# Substitutions in a minibinder against a winged helix-turn-helix protein

The target is a winged helix-turn-helix domain-containing protein from Eubacteriales.

Target sequence: MDSDNGKRLTPSEQALWDTLCDNRGKAVPRGQLLAVVGYPAGINTRTLDVHIQHLRRKMGQEARIETVFRIGYRLAV

Starting binder sequence: SIREQIRRWEAQLANVNLEIRELEEELAQPGLSEKDRAEILDLLRKFKEIRAESERTLRRLFAELAAQ

Here is the predicted structure of the unmutated complex.
Amino acid sequence: MDSDNGKRLTPSEQALWDTLCDNRGKAVPRGQLLAVVGYPAGINTRTLDVHIQHLRRKMGQEARIETVFRIGYRLAV
Amino acid sequence: SIREQIRRWEAQLANVNLEIRELEEELAQPGLSEKDRAEILDLLRKFKEIRAESERTLRRLFAELAAQ
């Protein structure tokens, strides 16, 4: 874990953040992000969007998590 | 299996509860701007809806398990 941001992330947020960082600059499909957080079949897929919203708020505007329409999310360079 | 589904839903419920707890703690901090407060309340509303859905699903799964 990098010590550069000082923020505490929940397990779901940490998994999402790590996945976005590992793929910085590339869109990560919604299905992959859902699998990373371990959401069961039948859950409202909007749940991912709410986790991303909270992650965006925690990391601030400097962590540019972009919505990639109909694909998923990307951490910008 | 029903038991595996229960385990997965319980794990996700625990994650949602952690998000809610953190947001409630943030909401209680002094000096919160109107914009920050609105954002936190919006997130809380959304996570609480997800929690309610998860709890309802778990109740149904437990009932199904008991009927076996």
């Amino acid at each position: 874990m990098d010590s550069d941001n000082g923020k505490r992330l929940t397990p779901s947020e940490q998994a999402l953040w790590d996945t976005l960082c590992d793929n910085r600059g590339k869109a990560v499909p919604r299905g992959q992000l859902l699998a990373v957080v371990g959401y069961p079949a039948g859950i409202n897929t909007r749940t991912l969007d709410v986790h991303i919203q909270h992650l965006r708020r925690k990391m601030g505007q400097e962590a540019r998590i972009e919505t990639v329409f109909r694909i998923g999310y990307r951490l910008a360079v | 299996s029903i038991r595996e589904q229960i385990r997965r839903w319980e794990a996700q419920l625990a994650n949602v509860n952690l998000e809610i707890r953190e947001l409630e703690e943030e909401l209680a901090q002094p000096g919160l701007s109107e914009k920050d407060r609105a954002e936190i309340l919006d997130l809380l509303r959304k996570f609480k809806e997800i929690r309610a859905e998860s709890e309802r699903t778990l109740r149904r799964l437990f009932a199904e398990l008991a009927a076996q």

All structures and binding effects described here are computed predictions, not laboratory measurements.

## Step 1: L43A

Leu43, on the binder's second helix, rests against target Gln53 and His54. With alanine there, the design is predicted to bind far worse, and no reliable binding pose emerges. A methyl group probably cannot cover the surface that leucine buries. The starting sequence remains the working design.

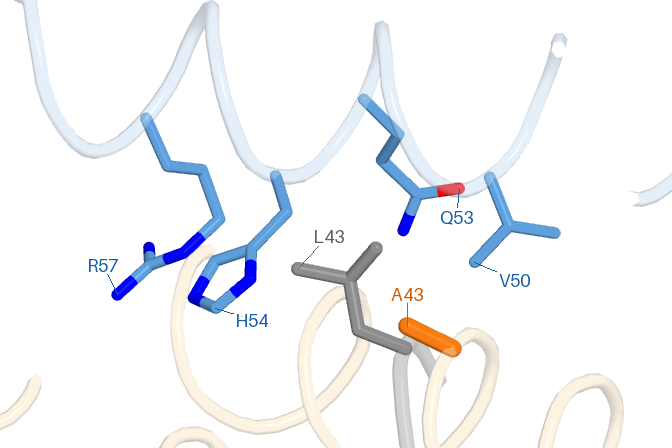
L43A near target Gln53 and His54, with the old side chain gray, the new one orange and target residues blue. In every panel, a dashed line is a polar contact in that particular model; the text goes by what most predictions agree on, which may be fewer bonds.

## Step 2: E19Q

Glu19, on the binder's first helix, hydrogen-bonds to target Thr10, His51 and His54, and packs against Thr10, His51 and the similarly charged Glu13. Glutamine is expected to hurt, so Glu19 stays. The amide trades the His51 hydrogen bond for one to Glu13 and loses the packing, which apparently outweighs any relief from charge repulsion.

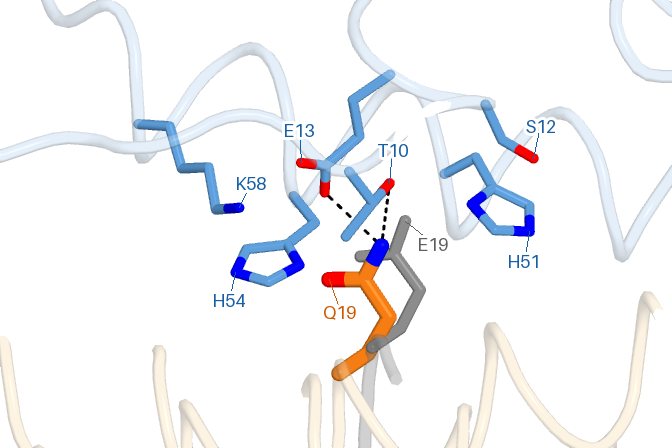
E19Q among target Thr10, Glu13, His51 and His54.

## Step 3: N15I and F47L

Binder Asn15 (first helix) hydrogen-bonds to target Ser12, while binder Phe47 (second helix) lies against target Val50, His51 and His54. The double variant is a much poorer predicted binder and is dropped. Its placement is uncertain. Losing either a polar bond or a broad aromatic surface could be responsible.

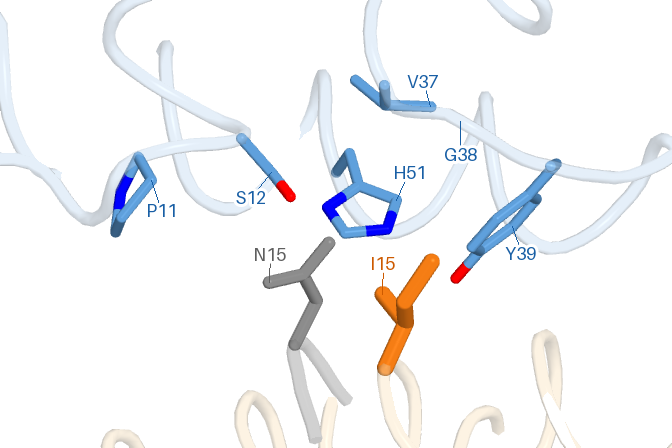
N15I with target Ser12, Tyr39 and His51.

## Step 4: K35S

Binder Lys35, on the second helix, has no consistent partner on the target. Serine leaves predicted binding essentially unchanged and is not adopted. It forms no lasting contact either, which probably explains the indifference, although binder Glu39 gains packing against target Arg57, and binder Glu53 a salt bridge to target Arg46.

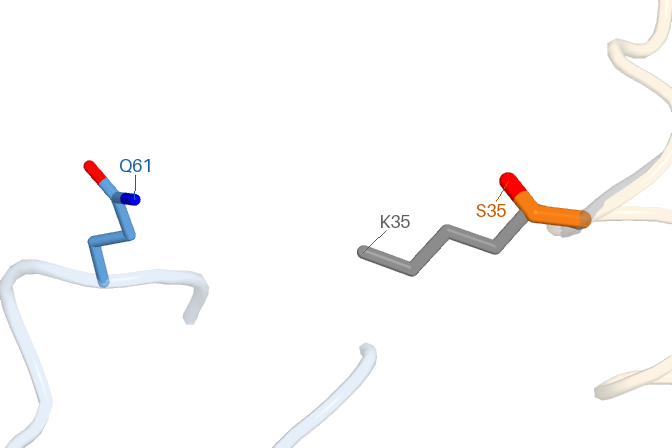
K35S with target Gln61.

## Step 5: R8Q and E26D

On the binder's first helix, Arg8 touches target Pro40, and Glu26 forms a salt bridge with target Arg57. The modelled interface improves with this pair, and both substitutions enter the working design.

Gln8 and Asp26 keep the same partners, while binder Glu39 shifts from a salt bridge with Arg57 to packing against it. These contacts do not explain the gain, and neither substitution can take sole credit.

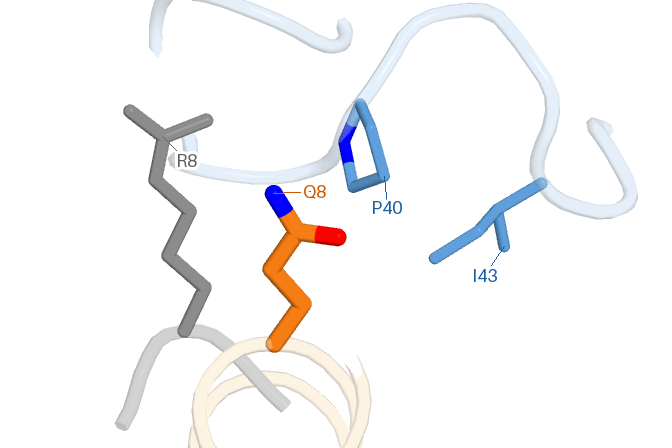
R8Q beside target Pro40 and Ile43.

## Step 6: L23H

Binder Leu23, on the first helix, sits against target His54. Histidine here is expected to make a far weaker binder and is rejected. The variant cannot be placed with confidence, suggesting that this spot needs leucine's nonpolar bulk, which a polar ring imitates poorly.

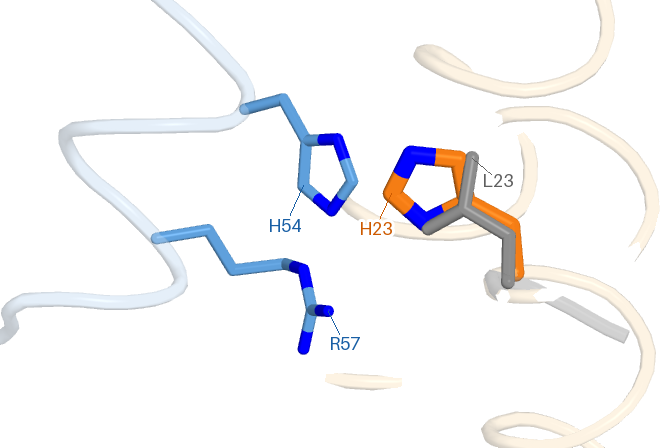
L23H near target His54 and Arg57.

## Step 7: N15V and L23S

In the working design, Asn15 hydrogen-bonds to target Ser12 and Tyr39, and Leu23 still meets target His54. Introducing valine and serine is expected to hurt greatly, and neither is kept. No dependable pose results. Valine's side chain cannot hydrogen-bond and serine offers little packing surface, so either may contribute.

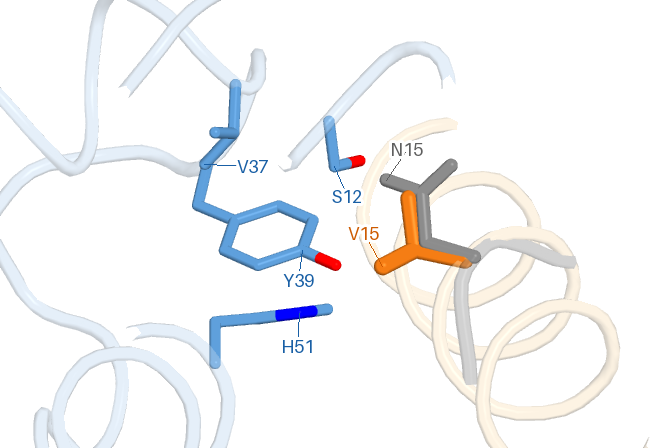
N15V, overlaid on the earlier design's pose, with target Ser12 and Tyr39.

## Step 8: V16Y

Binder Val16 lies on the first helix without regularly touching the target. The tyrosine variant is predicted to bind better and becomes the working design.

Tyr16 both packs against and hydrogen-bonds to target Thr47, so the longer side chain probably spans a gap that valine leaves open. Nearby, binder Trp9, Gln12 and Asn15 gain contacts with target Gly42, Pro40 and His51, respectively.

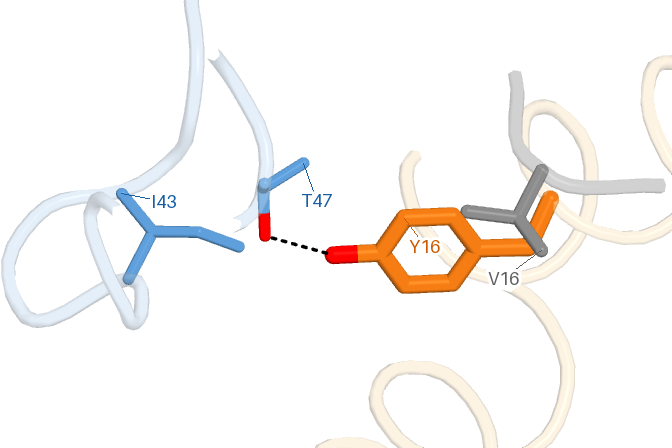
V16Y with target Ile43 and Thr47.

## Step 9: Q12H

Binder Gln12, on the first helix, leans on Pro40 and Ile43 in a target loop. With histidine, the modelled interface deteriorates sharply, so glutamine stays.

His12 instead touches target Gly38 and Tyr39 and bonds to the Gly38 backbone. Meanwhile, hydrogen bonds from binder Asn15 to target His51 and from binder Tyr16 to target Thr47 disappear. In this setting, the new bond may cost more among its neighbours than it supplies.

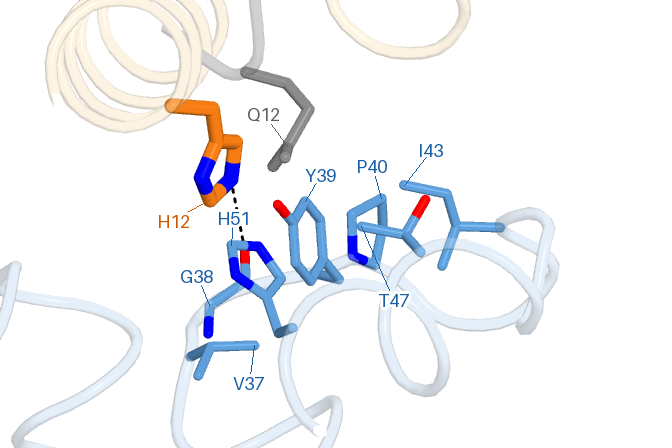
Q12H beside target Gly38, Tyr39, Pro40 and Ile43.

## Step 10: N15H and E49Q

Binder Asn15 now hydrogen-bonds to target Ser12 and His51, and binder Glu49 (second helix) forms a salt bridge with target Arg46. Replacing both yields a far poorer predicted binder, which is set aside.

His15 and Gln49 only graze Ser12 and Arg46. Binder Tyr16 also loses its hydrogen bond, and binder Glu19 some packing. The bulkier ring, the missing charge or both could be to blame.

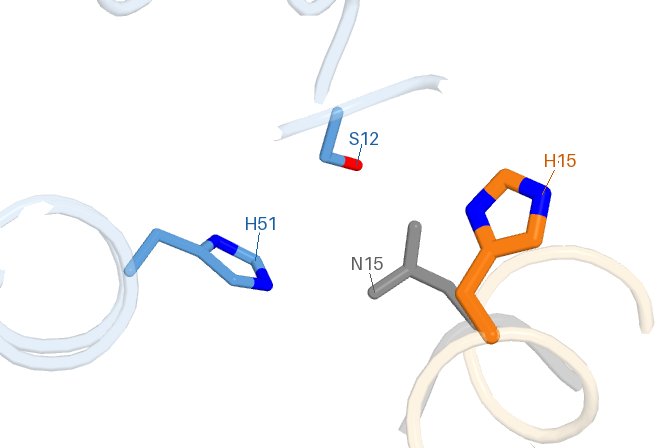
N15H with target Ser12 and His51.

## Step 11: L23P

Proline replaces binder Leu23, the packing partner of target His54. This variant is predicted to bind much worse and is discarded. It has no trustworthy pose. As with histidine and serine, lost leucine packing is a likely cause, and proline may also distort the helix.

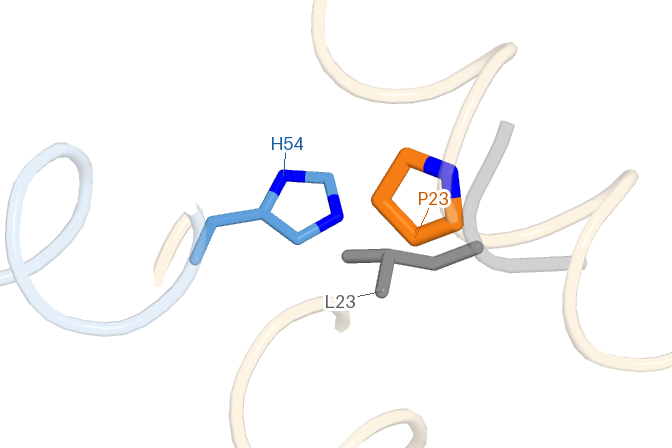
L23P next to target His54.

## Step 12: E22D

Binder Glu22, on the first helix, makes a salt bridge with target Lys58 while lying near the negative target Glu13. Shortening it to aspartate is expected to help, and the working design takes on the substitution.

Asp22 retains both charge interactions and adds packing against Lys58. The shorter side chain may simply fit the lysine more snugly. Binder Glu39 also regains packing with target Arg57, while binder Leu18 parts from target Thr10.

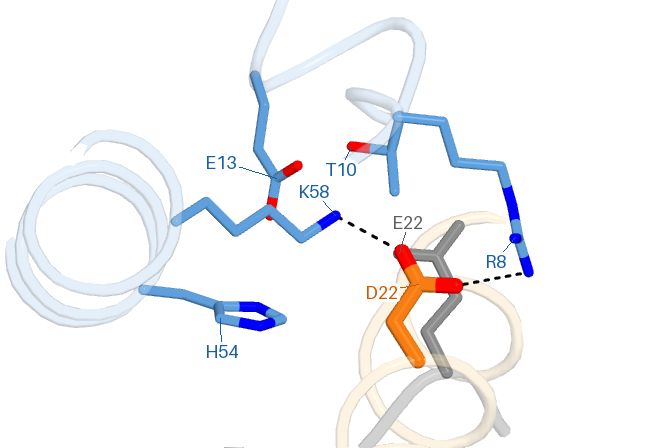
E22D with target Glu13 and Lys58.

## Step 13: E19D

The same shortening now applies to binder Glu19, with its hydrogen bonds to target Thr10, His51 and His54. The result is expected to be a weaker binder and is not retained. Asp19 loses the His54 bond and the packing, yet remains near target Glu13. Together with E19Q, this suggests that the position needs both reach and a carboxylate.

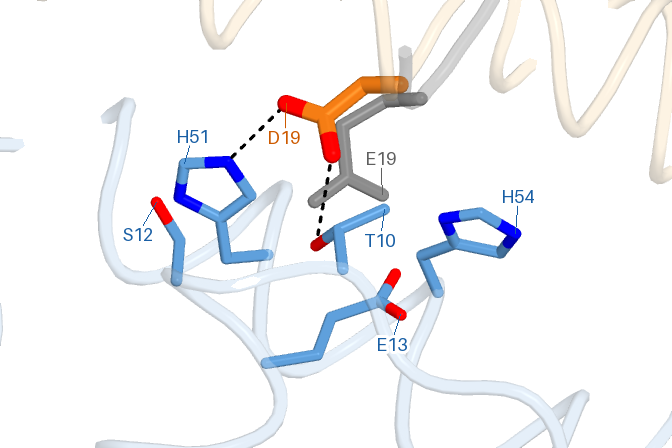
E19D among target Thr10, Glu13, His51 and His54.

## Step 14: D26Y and L43K

Binder Asp26 forms salt bridges with target Lys7 and Arg57, and binder Leu43 covers target Gln53 and His54. With tyrosine and lysine in their places, the modelled interface deteriorates severely, and the pair is dropped.

No convincing pose remains. Tyrosine removes a complementary charge, and lysine puts a charge where leucine packed. L43A suggests that losing the leucine could suffice, but the two effects are not separated here.

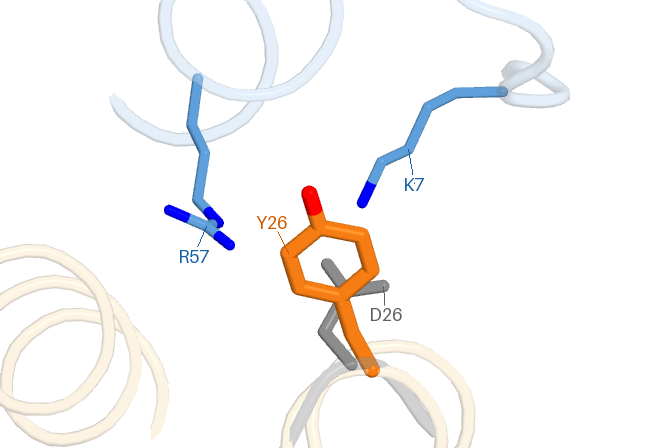
D26Y, superimposed on the earlier design's pose, with target Lys7 and Arg57.

## Step 15: E25Q

Binder Glu25, on the first helix, makes no persistent target contact. The glutamine variant is a poorer predicted binder, so glutamate stays. Gln25 also lacks a partner, but binder Trp9 loses packing with target Gly42 and Ile43, as does binder Gln12 with target Pro40. Local contacts do not explain these distant losses.

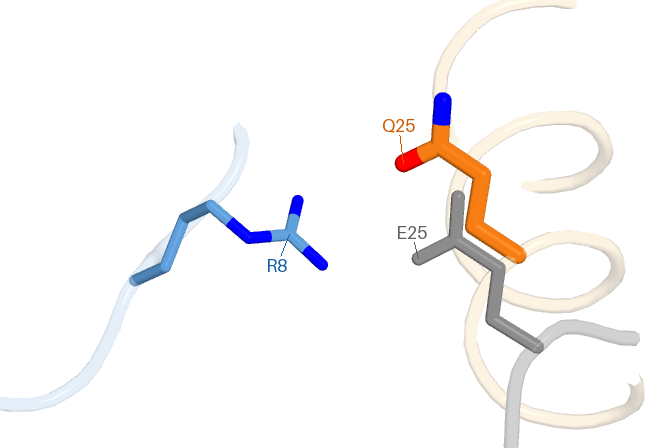
E25Q with target Arg8.

## Step 16: Q12H and F47L

Binder Gln12 touches target Tyr39, Pro40 and Ile43, and binder Phe47 touches target Val50, His51 and His54. The double variant is predicted to bind about as well as the working design, which is retained.

His12 contacts target Val37, Gly38 and Tyr39, again bonding to the Gly38 backbone, while Leu47 reaches only Val50. Unlike in step 9, binder Tyr16 keeps its hydrogen bond, though it loses its packing. The contacts do not fully explain why Q12H is tolerated here, but both F47L and E22D are now present, so context appears to matter.

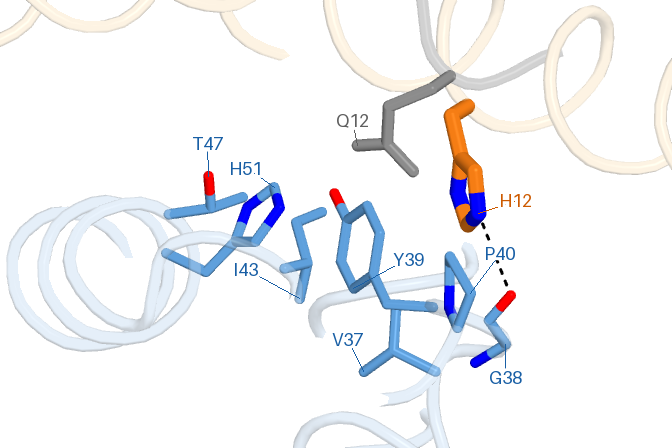
Q12H with target Val37, Gly38, Tyr39 and Pro40.

## The final design: R8Q, V16Y, E22D and E26D

The best design overall is the one from step 12. It has a confidently modelled interface and is predicted to bind far better than the starting design.

Final sequence: SIREQIRQWEAQLANYNLEIRDLEEDLAQPGLSEKDRAEILDLLRKFKEIRAESERTLRRLFAELAAQ

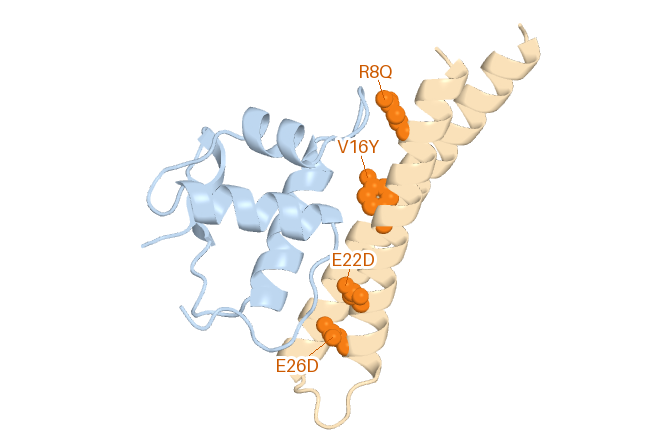
The final complex, with the target pale blue, the binder pale orange and the side chains from R8Q, V16Y, E22D and E26D as orange spheres.

## What this target wants from a binder

The predictions favor nonpolar packing around target His54, supplied by binder Leu23 and Leu43. Binder Phe47 adjoins them, though leucine is tolerated there in one combination. Alongside this core, they favor a full-length glutamate at binder position 19, bonding to target Thr10, His51 and His54, and a tyrosine at position 16 that reaches target Thr47.

Around the edge, the preferred design sets acidic side chains against basic ones: binder Asp22 meets target Lys58, binder Asp26 meets target Lys7 and Arg57, and binder Glu49 meets target Arg46. Binder Trp9 and Gln12 cover the target loop around Pro40.

On the binder, the predictions argue against small, polar or helix-breaking replacements for the two leucines, against shortening or neutralizing Glu19, and against neutralizing Glu25. Keeping Asn15 and Gln12 looks safer, although Asn15 is only ever replaced alongside another residue and the effect of histidine at position 12 depends on the surrounding sequence.